# Minibinder design against a bacterial SnoaL-like domain-containing protein

Target sequence: MSDTLEARLDALETRLRAAEDQLEIQNLLMTYGPLVDSATAEPAGKLWVEGGGYSFTLPDGGTRRLEAPDEIAGMYGWPGHLDLVNTGCAHLTATPKITVRGDEAEASGYSMVILREGERWFLWRAAVNHWTLKRTPDGWRIAERLNRALDGSEDSHAIMRKVLAA

Starting binder: SQRRREKEGLSELYFDFFLASMRRGRVVKNPEKKLRAIREFISKAKDKEIKEEAKELERRFKKFVAKPEREARRR

Predicted complex (target, then binder):
Amino acid sequence: MSDTLEARLDALETRLRAAEDQLEIQNLLMTYGPLVDSATAEPAGKLWVEGGGYSFTLPDGGTRRLEAPDEIAGMYGWPGHLDLVNTGCAHLTATPKITVRGDEAEASGYSMVILREGERWFLWRAAVNHWTLKRTPDGWRIAERLNRALDGSEDSHAIMRKVLAA
Amino acid sequence: SQRRREKEGLSELYFDFFLASMRRGRVVKNPEKKLRAIREFISKAKDKEIKEEAKELERRFKKFVAKPEREARRR
């Protein structure tokens, strides 16, 4: 009985840690939008591990990877981004599916960018994302984020199918 | 470092290209000015790898703006 009770307590602690990891990752990913929409550049870059990456789709269908933290933080100081901030924008992250495997995790989900234009707000970009994440001494951090536009391409569909990952 | 500054400059040029992907009927404004900025970067870049990437960006940008049926004109 006492051995069974200790085994049950260990299992409950494992399940609790797994649930806490899910919540911590969700909070991490939800922090991104407000930081970039307010041009809070250095904290935005620190959402990634050092040497991690943020890849996004270009108009010709290829991708560009920015390296964390400095290239990612630098983007939020560029005139092109500051123009979005001063116009009014929201980088929205839909609730992602998160799978935690020890000190590593992955997430899949949609994101959108809303941009103000005159007296209206419109959807400027819709994308599917895949994140890989690592536990660090300072908490969970993004290792790689891939953001692909929802353009009906096989590449975007392949990322959507990552939701089936074990 | 010089390489780091050049890498950031290249990434900013790529971000400007990314902004040209807006689909709500917007066209690339002043494509010749943007192309000149890429070419100036190429001429000043000292890191060979970064210079070659900038040349690829130039080719991709020229191809994108040369298309007569640009998506920015669809309604």

All structures and binding outcomes here are computational predictions, and none has been measured.

## The binder's loop and its contacts with target Trp78, Asp60 and Pro59

Round 1 swaps binder Arg23→Glu, which is predicted to be neither a gain nor a loss relative to the parent sequence, the best design so far. The arginine has no stable contact with the target, and the glutamate only grazes target Trp124. Charge seems to matter little at this loop position, and the swap is not kept.

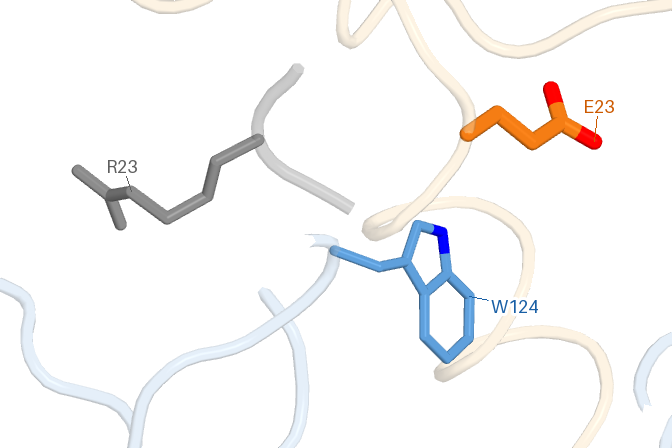
Arg23→Glu beside target Trp124, with the old binder overlaid on the new pose, the old side chain gray, the new one orange and the target blue. The close-ups each come from a single predicted structure, whose polar contacts are dashed; the text goes by what most predictions agree on, which may be fewer bonds.

Round 2 pairs Glu12→Asp with Arg60→Gly, and the modelled effect on binding is destabilizing. In the parent sequence, Glu12 rests against target Trp78 and Arg60 forms a salt bridge with target Asp60. Aspartate has a shorter reach and glycine cannot pair with a charge, so either swap could be responsible. The variant cannot be placed reliably on the target.

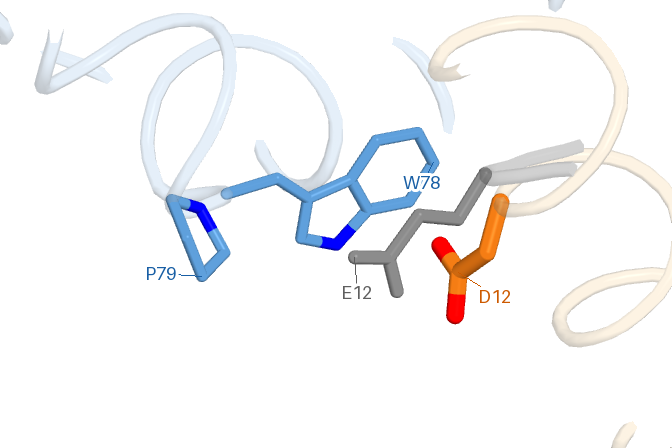
Glu12→Asp with target Trp78 and Pro79.

Round 3 introduces Phe64→Pro, and predicted affinity is compromised. The phenylalanine, in the binder's third helix, lies against target Pro59. No dependable pose emerges for the variant, but proline removes the aromatic ring and tends to break helices, and both effects may contribute.

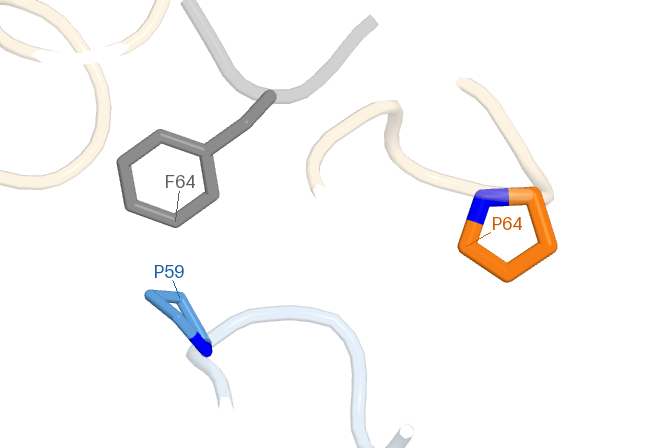
Phe64→Pro near target Pro59, with the variant overlaid on the earlier pose.

## The first helix against the target's strands

After Phe18→Leu in round 4, the binder is expected to hold the target about as tightly as the parent sequence does. Phenylalanine contacts target Phe56 and Arg125, while leucine reaches only Phe56. A smaller hydrophobic side chain apparently suffices, though the parent sequence stays as it is.

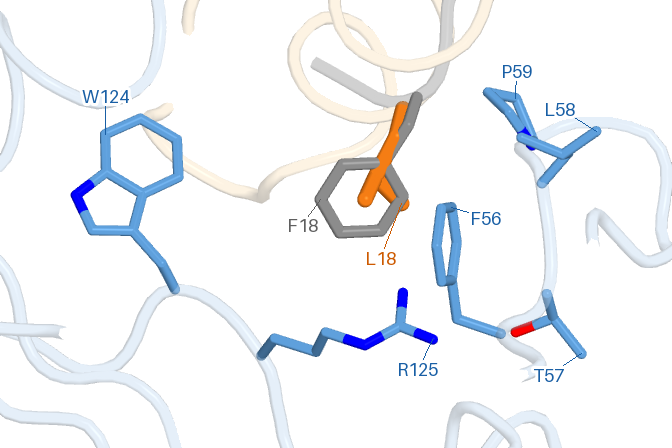
Phe18→Leu among target residues including Phe56, Trp124 and Arg125.

Round 5 combines Leu10→Phe and Ser21→Pro, which the prediction places below the parent sequence. Leu10 originally packs against target Arg64, and Ser21 against target Pro59. The new pose is uncertain, so crowding by the larger ring cannot be told apart from distortion of the helix by proline.

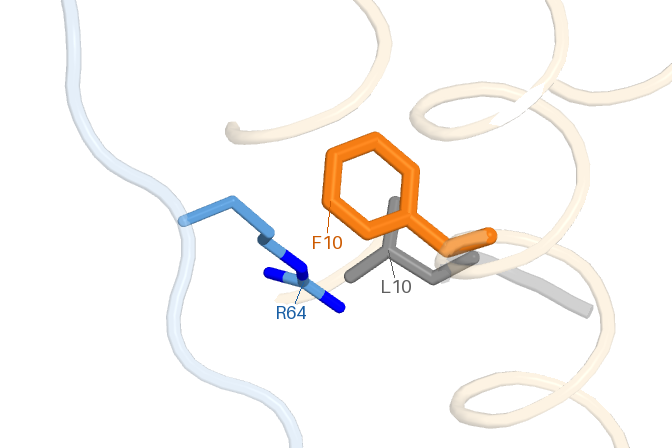
Leu10→Phe next to target Arg64.

In round 6, the variant with Phe18→Tyr and Leu19→Phe is predicted to associate as readily as the parent sequence. Phe18 sits on target Phe56 and Arg125, and Leu19 on target Gly80 and Trp124. Both replacements add bulk, but their contacts cannot be established with confidence. The tie is weak evidence that they fit, and neither is kept.

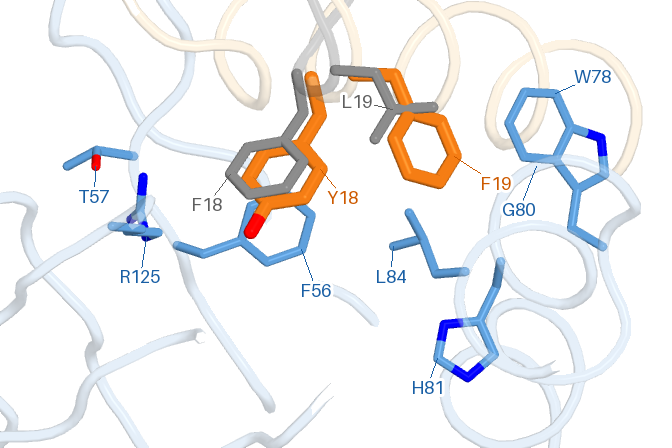
Phe18→Tyr and Leu19→Phe with target residues including Phe56, Gly80, His81 and Arg125.

## Around target Arg64 and the Leu58–Asp60 stretch

Round 7 makes Ser11→Asn and Glu53→Asp, and in terms of predicted binding this is a large improvement. Asn11 preserves the serine's hydrogen bond to target Arg64 and its contact with Trp78, and also reaches Leu66. In the third helix, Asp53 forms a salt bridge with target Arg64, which the glutamate only brushed.

Elsewhere, binder Phe17 gains contact with target Leu58, while binder Arg24 loses its salt bridge to target Glu117. Engaging the target's arginine from two helices plausibly explains the gain, although neither swap is tested alone. Both enter the parent sequence.

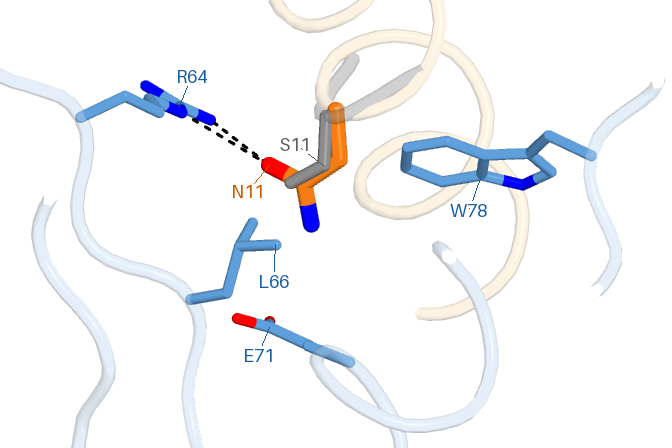
Ser11→Asn with target Arg64, Leu66, Glu71 and Trp78.

Round 8 tries Lys7→Leu with Phe17→Lys, a pair computed to be strongly destabilizing for binding. In the current parent sequence, Lys7 makes a salt bridge with target Glu71, and Phe17 covers target Leu58, Pro59 and Asp60. The variant has no trustworthy pose. One swap removes a paired charge and the other puts a charge on a largely nonpolar patch, so both are suspect.

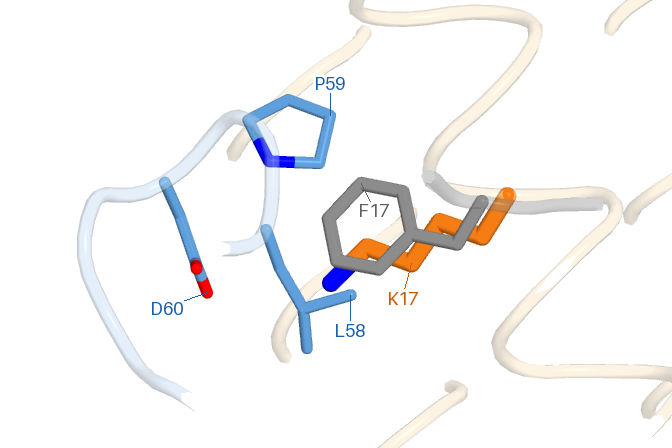
Phe17→Lys near target Leu58, Pro59 and Asp60, with the variant overlaid on the earlier pose.

With Phe18→Met and Ser21→Glu in round 9, predicted affinity is conserved. Like leucine before it, methionine keeps contact with target Phe56 and gives up Arg125. Glu21 stays against target Pro59 and adds a salt bridge to Arg125. The changes may offset each other or may each matter little, and they are not carried forward.

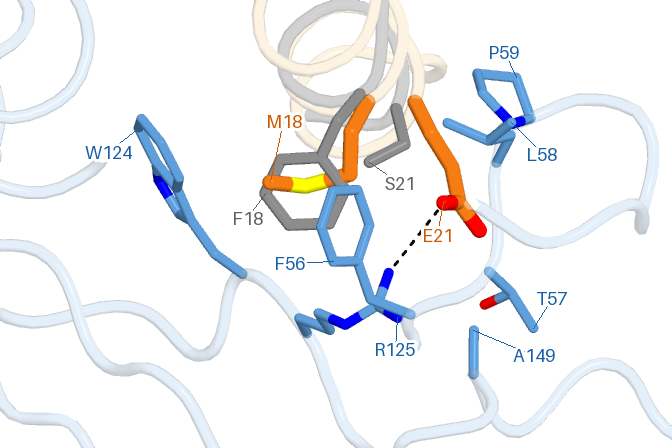
Phe18→Met and Ser21→Glu with target residues including Phe56, Pro59 and Arg125.

After round 10's Tyr14→Gln and Arg60→Asp, the modelled binder holds the target far more loosely than the parent sequence does. Glutamine removes the ring that lay on target Leu58 and Arg64. The new aspartate replaces the salt-bridge partner of target Asp60 with a like charge. Lost packing and repulsion are both reasonable explanations, but there is no reliable pose to check them against.

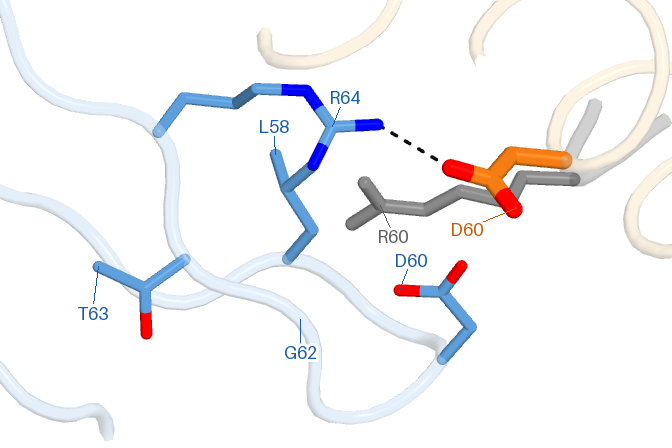
Binder Arg60→Asp near target Leu58, Asp60 and Arg64.

Round 11 swaps Glu12→Asp and Asp53→Thr, and the variant falls below the parent sequence in predicted binding. Asp12 still contacts target Trp78, but Thr53 cannot form the salt bridge and hardly meets target Arg64. Binder Asn11 gains a hydrogen bond to target Glu71 while losing Leu66 and Trp78, and other contacts shift along the first helix. The missing salt bridge is a likely cost, though its share is not isolated.

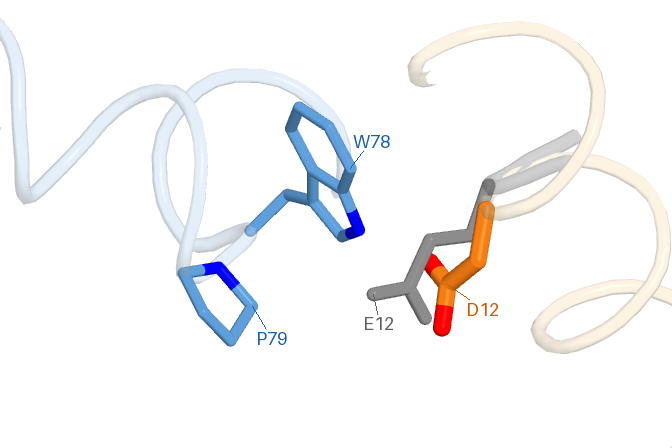
Glu12→Asp beside target Trp78 and Pro79.

## The aromatic face of the first helix and its neighbors

In round 12, the Ser21→Gly variant is predicted to associate more readily than the parent sequence. Serine packs against target Pro59, whereas glycine makes only glancing contact, and binder Arg24 regains its salt bridge with target Glu117. Glycine near the end of the helix may let the following loop settle into a better position. The swap joins the parent sequence.

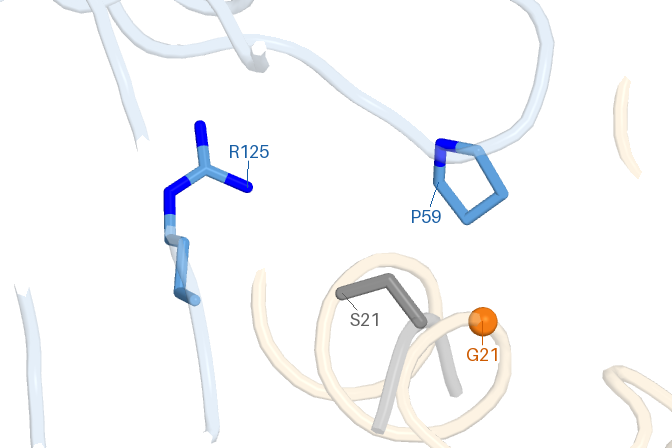
Ser21→Gly with target Pro59 and Arg125.

Round 13 makes Tyr14→Trp, a step backward in predicted binding. Tryptophan contacts the same target residues as tyrosine, Leu58 and Arg64. Binder Met22 gains a backbone hydrogen bond to target Trp124, while binder Lys7 loses its packing against target Glu71. The larger ring may nudge the helix, but the contacts do not clearly explain the decline.

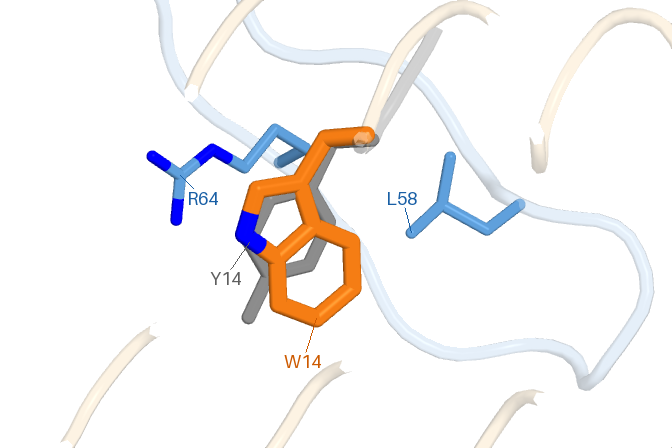
Tyr14→Trp against target Leu58 and Arg64.

Round 14 couples Tyr14→Ile with Arg60→Ala, and the computed verdict is a severe destabilization of binding. Isoleucine retains target Leu58 and Arg64 and adds Phe56, while alanine touches target Asp60 without the salt bridge. Binder Asn11 also loses its hydrogen bond to target Arg64, and binder Phe17 and Phe18 lose target Asp60 and Trp124, respectively. The extra hydrophobic contact evidently does not make up for these losses, which cannot be assigned to one swap.

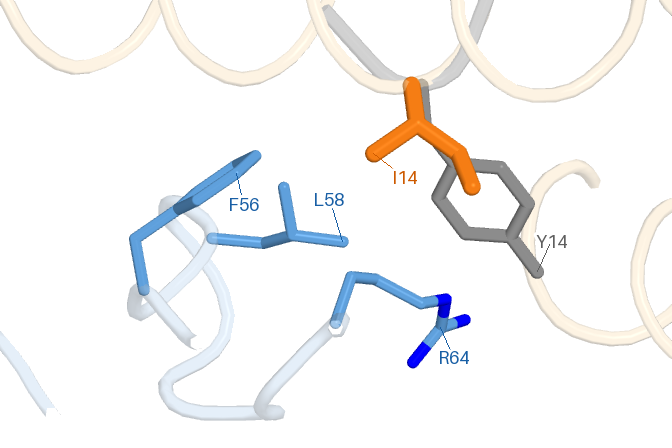
Tyr14→Ile with target Phe56, Leu58 and Arg64.

Phe17→Leu, introduced alone in round 15, lowers predicted affinity. Phenylalanine spans target Leu58, Pro59 and Asp60, but leucine holds no lasting contact, and neighboring Phe18 loses target Trp124. Hydrophobicity alone appears insufficient here, probably because the site needs the ring's reach and flat surface.

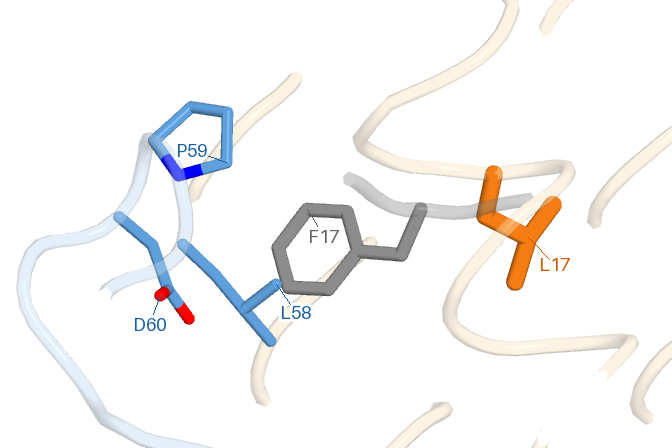
Phe17→Leu beside target Leu58, Pro59 and Asp60.

After Glu12→Ala and Asp53→Asn in round 16, the binder is expected to grip the target more loosely than the parent sequence does. Alanine still touches target Trp78. Asparagine, similar in size to aspartate but uncharged, only skims target Arg64, and binder Phe18 again loses target Trp124. Together with round 11, this suggests that the charge at position 53 matters, although both rounds also change Glu12.

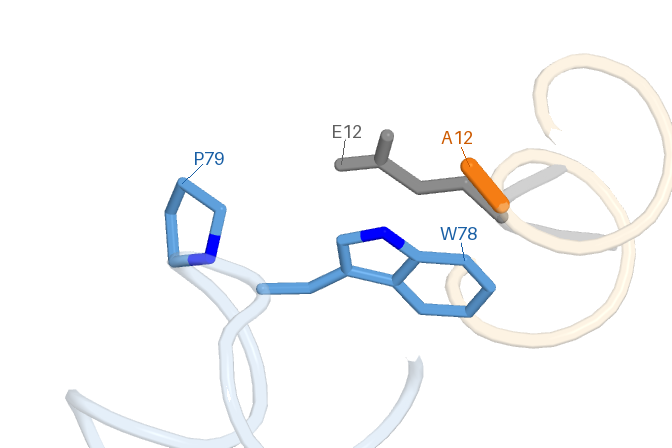
Glu12→Ala with target Trp78 and Pro79.

## The binder's periphery

Round 17 combines Arg23→Glu and Glu71→Arg in the binder, and the prediction places the variant above the parent sequence. Neither loop position has a persistent target contact before or after, though binder Arg24 gains packing against target Phe122. An indirect effect on loop shape or charge distribution is possible, but direct contacts at the swapped positions offer no explanation. Arg23→Glu alone was neutral on the starting binder, which does not settle its role in this pair. Both swaps are kept.

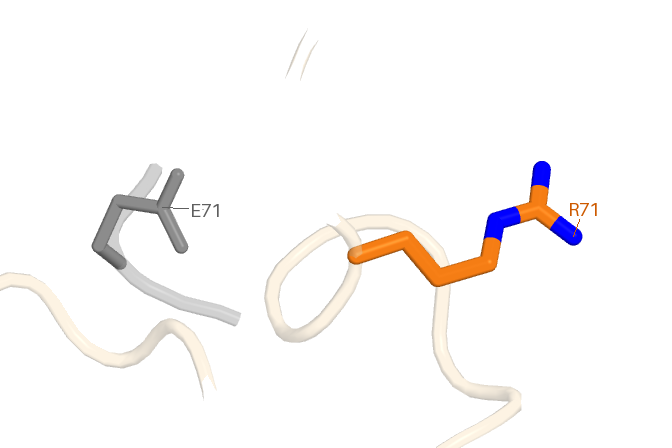
Binder Glu71→Arg, with the old binder overlaid on the new pose and no target residue close enough to draw.

In round 18, the Gln2→Arg variant is predicted to associate as readily as the parent sequence. Neither side chain engages the target steadily from the start of the first helix, consistent with the lack of effect. The swap is not kept.

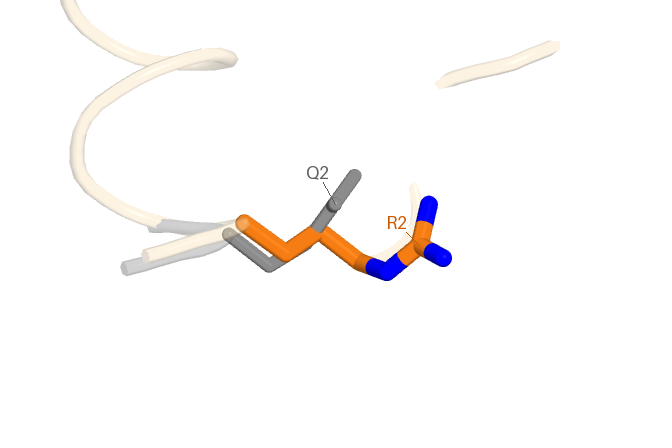
Gln2→Arg, with no target residue close enough to draw.

## What the target wants from a binder

The best design carries Ser11→Asn, Ser21→Gly, Arg23→Glu, Glu53→Asp and Glu71→Arg. It is predicted to bind far better than the starting binder, and its interface is modelled with confidence.

Final binder: SQRRREKEGLNELYFDFFLAGMERGRVVKNPEKKLRAIREFISKAKDKEIKEDAKELERRFKKFVAKPERRARRR

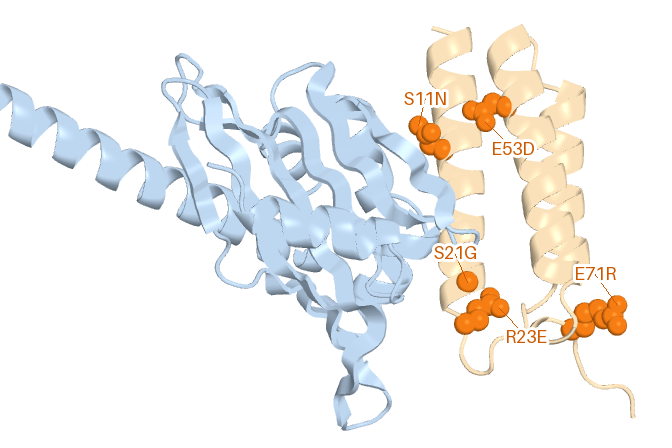
The final complex, with the target pale blue, the binder pale orange and side chains that differ from the start as orange spheres.

The predictions favor a helix that presents an aromatic and hydrophobic face. Binder Tyr14 lies on target Leu58 and Arg64, and binder Phe17 covers the Leu58–Asp60 stretch, with binder Phe64 also meeting target Pro59. These three are best retained. Position 18 needs a hydrophobic contact with target Phe56 but appears to accept leucine or methionine. Binder Phe15, Leu19 and Met22 extend the face across target Met75, Trp78, His81 and Trp124, though none is tested alone.

Around this face, the predictions favor matched polar partners, especially binder Asn11 and Asp53 together at target Arg64. Salt bridges also join binder Arg60 to target Asp60, Lys7 to target Glu71, Arg24 to target Glu117 and the untested Arg4 to target Asp70. Glycine is preferred at position 21, and the Glu23 and Arg71 pair helps for reasons that remain unclear.

The predictions argue against proline in the contacting helices, a larger ring at position 14 and a smaller side chain at position 17. Every variant that removes the charge of Asp53 or Arg60 also fares worse, always alongside a second swap, so preserving those salt bridges is the safer choice.